Mutating a nanobody against a Chloroflexota glutaredoxin family protein

The target is a glutaredoxin family protein from a Chloroflexota bacterium: MRVTLYTRVGCGLCEKADAILKRLREKGRFEIEYVDLDSDADADKRYWARIPVIAVDGEEVASAPLDEKQLAAILLR

The starting binder is a 113-residue nanobody (VHH): DVQLQASGGGSVQAGGSLRLSCVASQNISTFDGMGWYRQVPGSQRERVALINNLFIDYAGSVEGRFTISRDNAKNSIYLQMNNLKPEDSAVYYCRAQDGDDYWGQGTQVTVSS

Co-folded model of the target and the binder:
Amino acid sequence: MRVTLYTRVGCGLCEKADAILKRLREKGRFEIEYVDLDSDADADKRYWARIPVIAVDGEEVASAPLDEKQLAAILLR
Amino acid sequence: DVQLQASGGGSVQAGGSLRLSCVASQNISTFDGMGWYRQVPGSQRERVALINNLFIDYAGSVEGRFTISRDNAKNSIYLQMNNLKPEDSAVYYCRAQDGDDYWGQGTQVTVSS
Repeated sequence: MRVTLYTRVGCGLCEKADAILKRLREKGRFEIEYVDLDSDADADKRYWARIPVIAVDGEEVASAPLDEKQLAAILLR
Repeated sequence: DVQLQASGGGSVQAGGSLRLSCVASQNISTFDGMGWYRQVPGSQRERVALINNLFIDYAGSVEGRFTISRDNAKNSIYLQMNNLKPEDSAVYYCRAQDGDDYWGQGTQVTVSS
């Protein structure tokens, strides 16, 4: 299972989302991929007003505000 | 299509204040979000502030000094800029997302020592 975090440097909510994903990865097995909106013009155009956005295997599953319990239910089976 | 008109730029001495306004051509209450960006010649535009229905977010360099706000009745967002520094000098742009991505024309802010 591949979990993608759409993020940008200096995004405080994105840093919180990253911390949640890293905590959940200690309990589950998934890979974390990062897409930096500053380096991906298509992602920026799509998500800049909605980051952080989390996708699983290419499908969006959550965006701000992020709930660690809800993410655990999705990512930890 | 959404048209965005930014205003309120000008010249001030360091420590001064300015208030930028951005007016949208349609109802902003359903937008995914709006924000302020700035650009110094030779650099990419950088995010200054973002506002949507869920949260407000600031670049670290302006946090505590700048305040973004929204007035849905006037289809506008604002940027109150306090304690301005020479490094805040830039062209400031309004941006909106409502499925599609829209940019306004810039307004120049110049902060002198």

The site centres on the target's Trp48, Ala49 and Arg50, a loop that follows the helical stretch from Asp44 to Tyr47. Numbering runs sequentially along each chain, without an antibody scheme. All structures and binding outcomes here are predictions, with no measurements behind them.

At the start, the binder surrounds Trp48 with Leu50 from CDR2 and Arg95, Gln97 and Asp101 from CDR3. Its Asp32 lies against target Arg50, and its Asn52 hydrogen-bonds to the backbone of target Ala49. Further out, binder Leu54 meets target Ala64 and Pro65, binder Phe55 meets target Leu13, and framework Arg47 sits against target Arg8 despite their like charges. Each round mutates the parent sequence, meaning the best design so far.

Round 1. Leu50Ile is evaluated for its effect on binding, and the prediction is favorable. Both side chains rest against target Trp48, so the contacts alone do not explain the gain. Isoleucine is the same size but branches closer to the backbone, which may fit the indole ring better. Ile50 is carried forward.

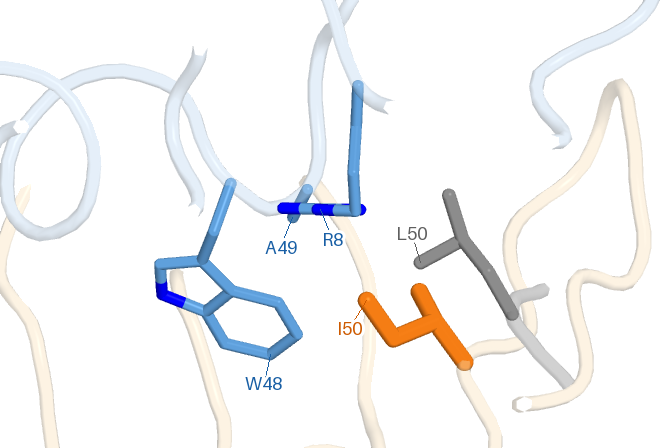
Leu50Ile, with the old side chain in gray, the new one in orange, and target Arg8, Trp48 and Ala49 in blue. Throughout, dashed lines are the polar contacts of just the one model drawn; the discussion ignores those that don't recur across predictions.

Round 2. For Gln97Leu, the computed verdict is favorable. In the parent sequence, glutamine hydrogen-bonds to the backbone of target Lys45 and Arg46 while lying on Trp48 and Ala49. Leucine gives up those bonds, keeps the packing and reaches target Arg50. Elsewhere, binder Tyr37 now meets Trp48 and binder Ile50 meets Ala49, suggesting that a snugger nonpolar fit outweighs the lost hydrogen bonds. Leu97 joins the parent sequence.

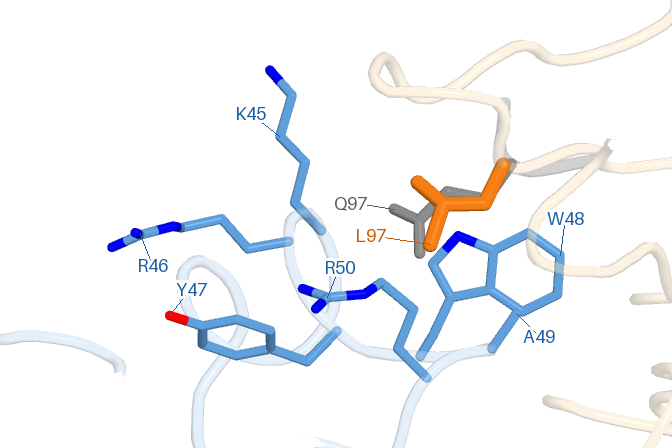
Gln97Leu beside the target segment from Lys45 to Arg50.

Round 3. The predicted effect of Ala96Leu on binding is negative. This CDR3 residue only grazes target Trp48, whether it is alanine or leucine. The added bulk buys no new contact and may disturb its binder neighbours, Arg95 and Leu97. Ala96 stays.

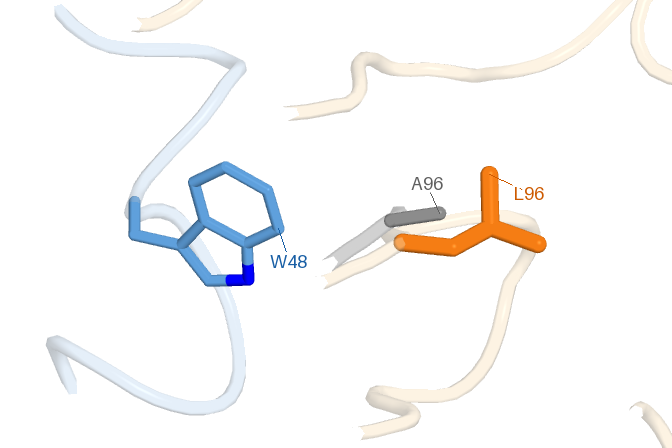
Ala96Leu with target Trp48.

Round 4. With Asp101Phe, the binder is predicted to bind far less tightly. The CDR3 aspartate lies against target Lys45 and hydrogen-bonds to Trp48, whereas the mutant cannot be placed on the target with confidence. Phenylalanine has neither an oxygen to accept that bond nor a charge to complement the lysine, and either loss could matter. Asp101 is retained.

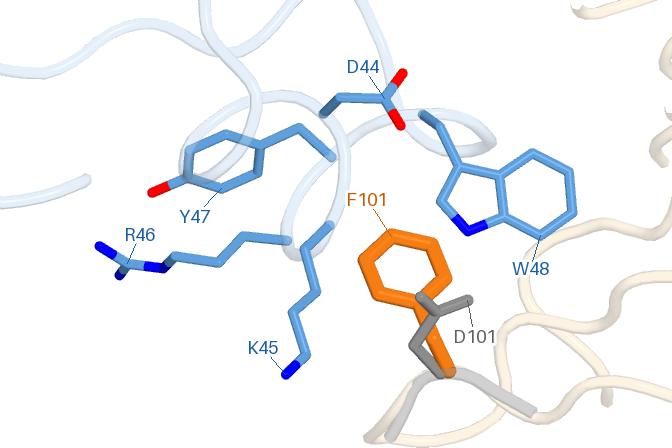
Asp101Phe laid onto the parent's pose, with target residues Asp44 to Trp48.

Round 5. Leu97Tyr is tried, and modelled binding drops. Tyrosine still covers target Trp48 and Ala49 but loses Arg50. Three other binder contacts go with it: Asp32 on target Arg50, Tyr37 on Trp48 and Ile50 on Ala49. Binder Arg47 gains a salt bridge to target Asp38, so the larger ring may be shifting the whole nanobody. Leucine is kept.

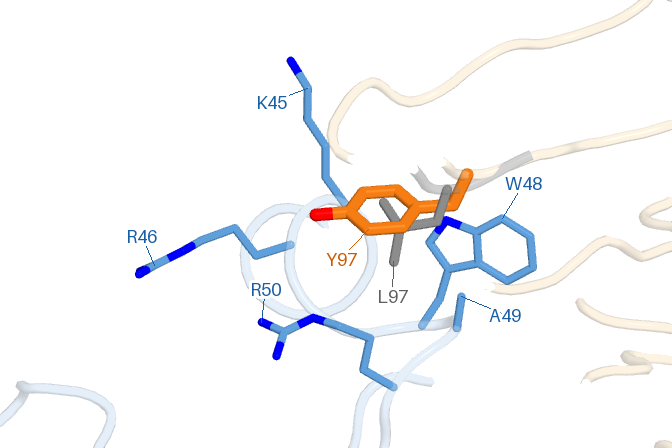
Leu97Tyr with target Lys45, Arg46, Trp48, Ala49 and Arg50.

Round 6. Introduced into this binder, Leu54Tyr is a neutral change for predicted binding. In the parent sequence, this CDR2 leucine touches target Leu13, Ala64 and Pro65, while tyrosine touches only Pro65. Aromatic rings often sit well on proline, which may make up for the narrower contact. The mutation is not adopted.

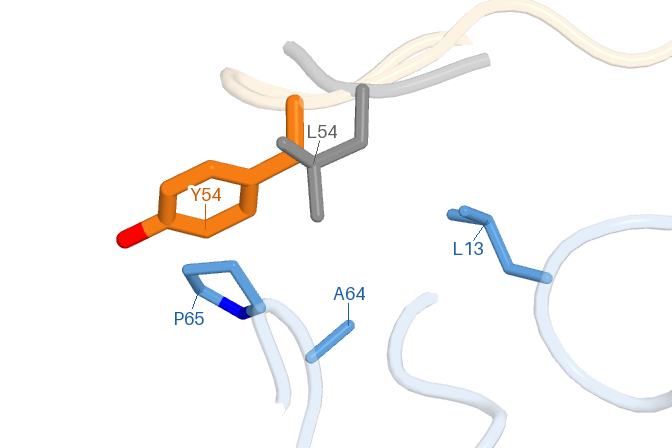
Leu54Tyr with target Leu13, Ala64 and Pro65.

Round 7. Leu97Lys is evaluated, and the computed call is unfavorable. Lysine lies along target Trp48 and Ala49 and hydrogen-bonds to the backbone of Lys45, but no longer touches Arg50. The binder's Tyr37, Ile50 and Asp101 lose their packing against Trp48, Ala49 and Lys45 respectively, while its Arg47 again pairs with target Asp38. A positive charge probably suits this basic stretch poorly, and Leu97 remains.

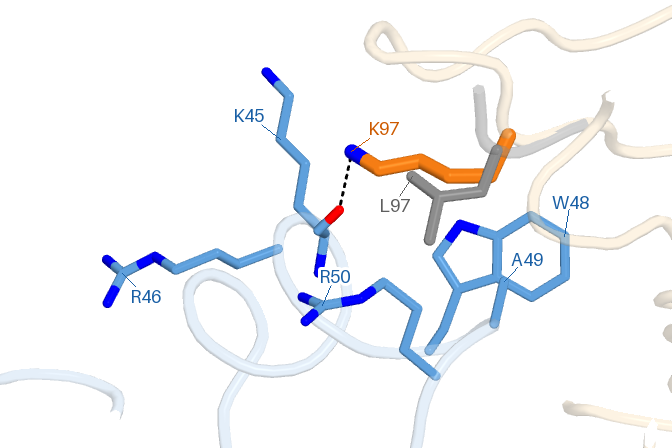
Leu97Lys with target Lys45, Arg46, Trp48, Ala49 and Arg50.

Round 8. For Asn52Ser, the predicted verdict is neutral. The shorter serine loses the hydrogen bond from CDR2 to the backbone of target Ala49 and scarcely reaches that residue. Binder Phe55 picks up a contact with Ala49, while binder Tyr37 loses target Trp48. Either the bond contributes little or the changes cancel out. The parent sequence keeps Asn52.

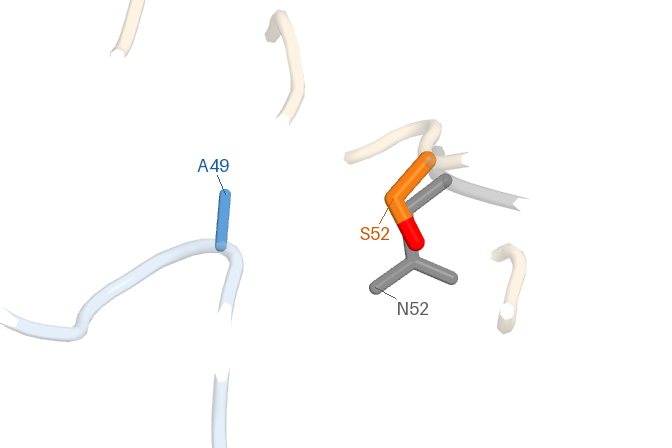
Asn52Ser with target Ala49.

Round 9. The computed effect of Arg95Lys on binding is strongly negative. The CDR3 arginine forms a salt bridge with target Asp44 and lies against Trp48; with lysine, no reliable complex emerges. Since the charge is conserved, the position seems to need arginine's reach or its flat guanidinium group, which can engage a carboxylate and an aromatic ring together. Arg95 stays.

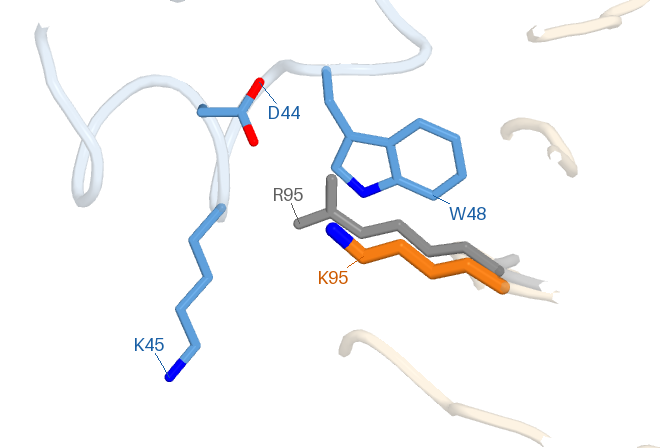
Arg95Lys with target Asp44, Lys45 and Trp48.

Round 10. With Gly33Met, the binder is expected to hold the target far less tightly. This CDR1 glycine just brushes target Trp48 and Ala49, and the mutant has no dependable binding orientation. Slight contact need not mean spare room: methionine may crowd the target loop or the binder's own side chains. The mutation is dropped.

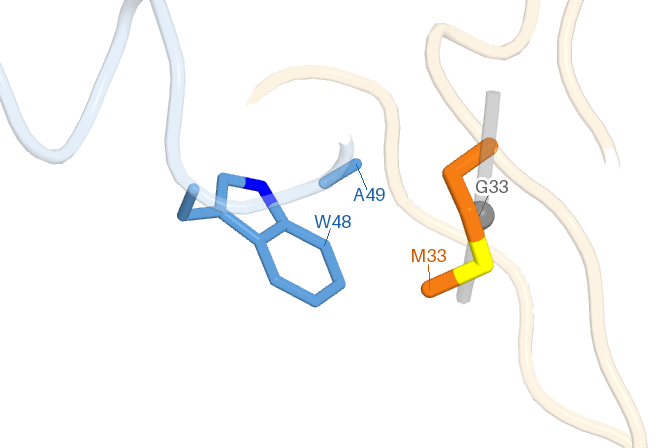
Gly33Met with target Trp48 and Ala49.

Round 11. Leu97Phe is tried, and predicted binding falls. Like tyrosine, phenylalanine keeps target Trp48 and Ala49 but loses Arg50. The same supporting contacts from binder Asp32, Tyr37 and Ile50 disappear, and the salt bridge to target Asp38 appears again. That points to the ring itself, more than tyrosine's hydroxyl, as the difficulty. The parent sequence is unchanged.

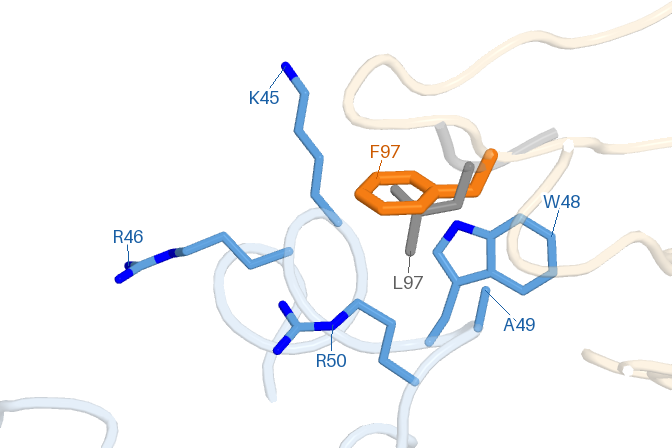
Leu97Phe with target Lys45, Arg46, Trp48, Ala49 and Arg50.

Round 12. Introduced into CDR2, Ile50Tyr is a major setback for modelled binding. Isoleucine fits against target Trp48 and Ala49, while the tyrosine mutant gives no trustworthy arrangement of the two chains. A space that accepts leucine and isoleucine is plausibly too small for a phenol ring. Ile50 is retained.

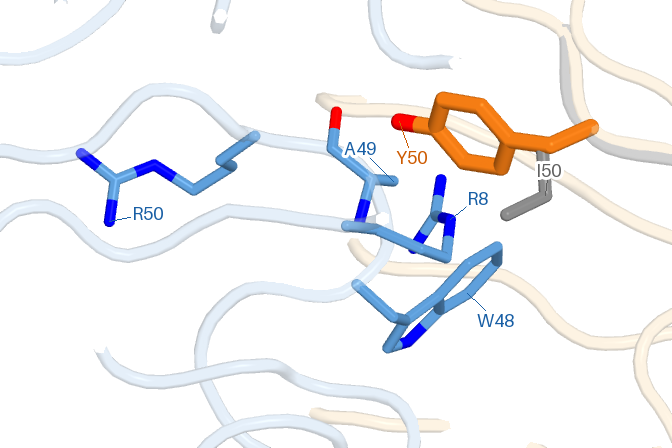
Ile50Tyr laid onto the parent's pose, with target Arg8, Trp48, Ala49 and Arg50.

Round 13. Phe55Tyr is evaluated for its effect on binding, and the predicted call is favorable. The CDR2 ring stays against target Leu13 and gains a hydrogen bond to the backbone of target Ile51. The hydroxyl is the only chemical difference, so the likely benefit is a polar anchor added without giving up the packing. Tyr55 enters the parent sequence alongside Ile50 and Leu97.

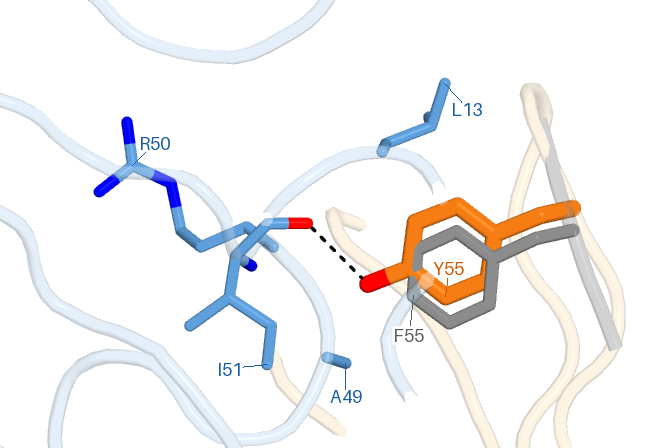
Phe55Tyr with target Leu13, Ala49, Arg50 and Ile51.

Round 14. For Arg95Trp, the computed verdict is strongly unfavorable. Arginine engages both Asp44 and Trp48 of the target, but the mutant's placement is too uncertain to read contacts from. Tryptophan offers a flat surface, yet it is bulkier and cannot form the salt bridge. Together with the lysine result, this suggests that both charge and shape matter, and Arg95 is kept.

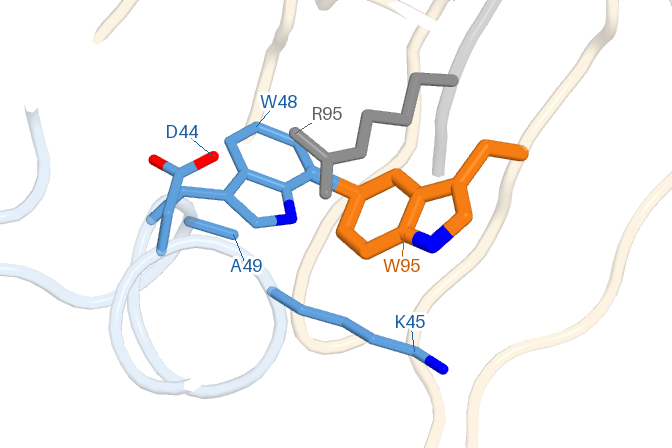
Arg95Trp with target Asp44, Lys45, Trp48 and Ala49.

Round 15. The predicted effect of Leu97Phe, now in the Tyr55 background, is negative. Here leucine contacts the whole target stretch from Arg46 to Arg50, while phenylalanine loses Arg46 and Tyr47. Binder Asp32 loses its salt bridge to target Arg50, and binder Tyr37 and Ile50 come off Trp48 and Ala49 respectively. New contacts from binder Arg47 to target Asp38 and binder Tyr55 to target Ile51 apparently do not compensate. Leu97 stays.

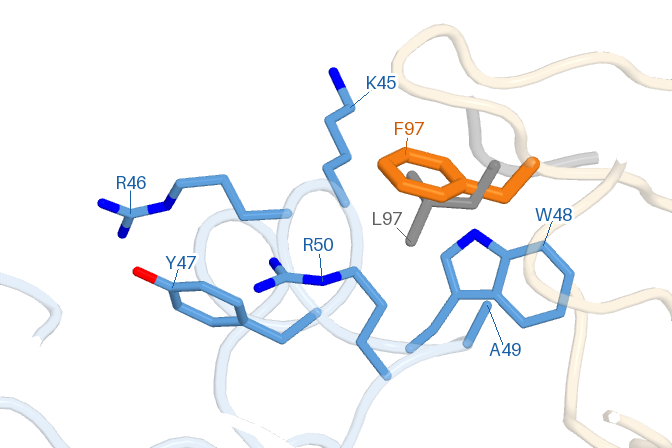
Leu97Phe beside the target segment from Lys45 to Arg50.

Round 16. With Gly33Ser, the binder is modelled as binding far less tightly. Glycine makes only glancing contact with target Trp48 and Ala49, yet even this small replacement leaves no convincing complex. As serine and methionine fare alike, the position may have no room for a side chain, or may need a backbone conformation that favors glycine. Gly33 remains.

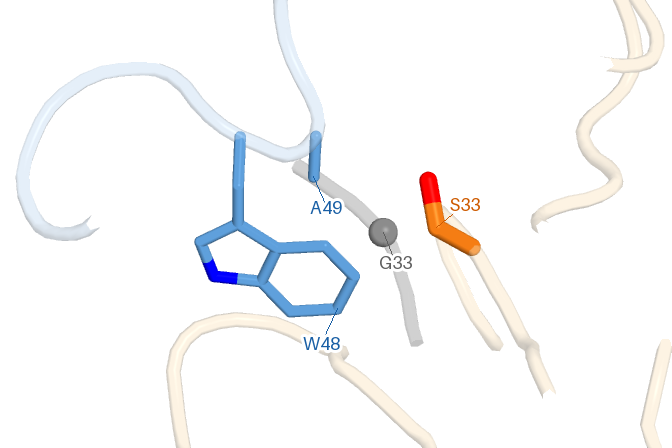
Gly33Ser with target Trp48 and Ala49.

Round 17. Gly35Phe is tried, and computed binding drops sharply. This CDR1 glycine lies just within reach of target Trp48, and the mutant cannot be positioned reliably. A phenyl ring might fill the space that the indole needs, although there are no mutant contacts to confirm it. Gly35 is kept.

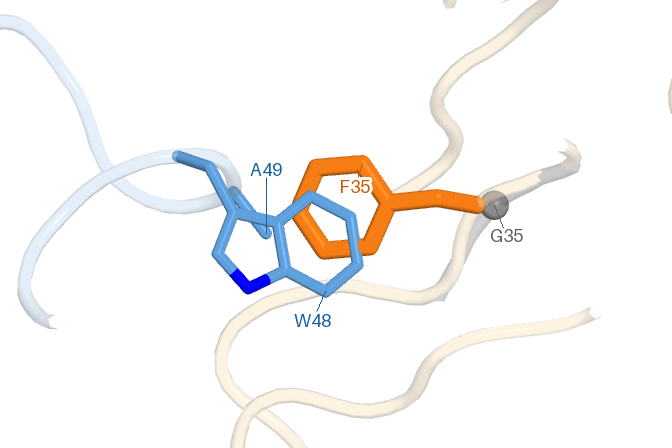
Gly35Phe laid onto the parent's pose, with target Trp48 and Ala49.

The best design overall is Leu50Ile/Phe55Tyr/Gln97Leu, predicted to bind far better than the start and with a confidently modelled interface: DVQLQASGGGSVQAGGSLRLSCVASQNISTFDGMGWYRQVPGSQRERVAIINNLYIDYAGSVEGRFTISRDNAKNSIYLQMNNLKPEDSAVYYCRALDGDDYWGQGTQVTVSS

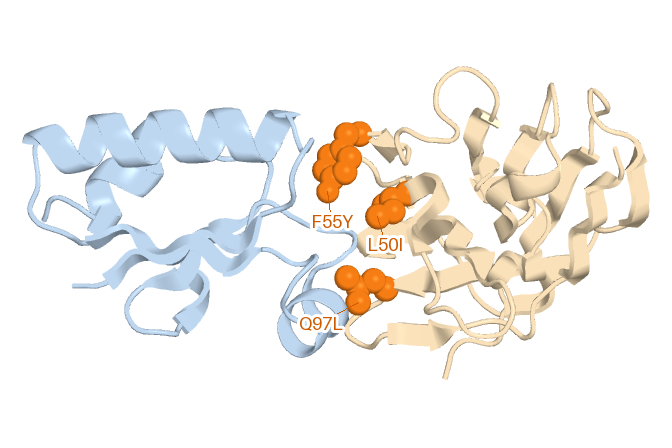
The final complex, with the target in pale blue, the binder in pale orange and the side chains that differ from the start as orange spheres.

The predictions favor a binder that fits closely around target Trp48 and the loop that follows it. Medium-sized aliphatic side chains suit this surface, with isoleucine at binder position 50 and leucine at 97, supported by framework Tyr37. Two charged binder residues appear to anchor the fit: Arg95, which pairs with target Asp44 while lying on Trp48, and Asp101, which hydrogen-bonds to Trp48. At binder position 55, tyrosine is favored, covering target Leu13 and bonding to the backbone of target Ile51. Binder Asp32 adds a salt bridge to target Arg50, though no mutation tests its worth.

Binder positions 52 and 54 look more forgiving, accepting serine and tyrosine respectively with little predicted change. The predictions argue against an aromatic ring or lysine at 97, tyrosine at 50, leucine at 96 and phenylalanine at 101, and against replacing Arg95 even with lysine. They also favor keeping glycine at binder positions 33 and 35, where the absence of a side chain may be what lets the target's tryptophan settle in.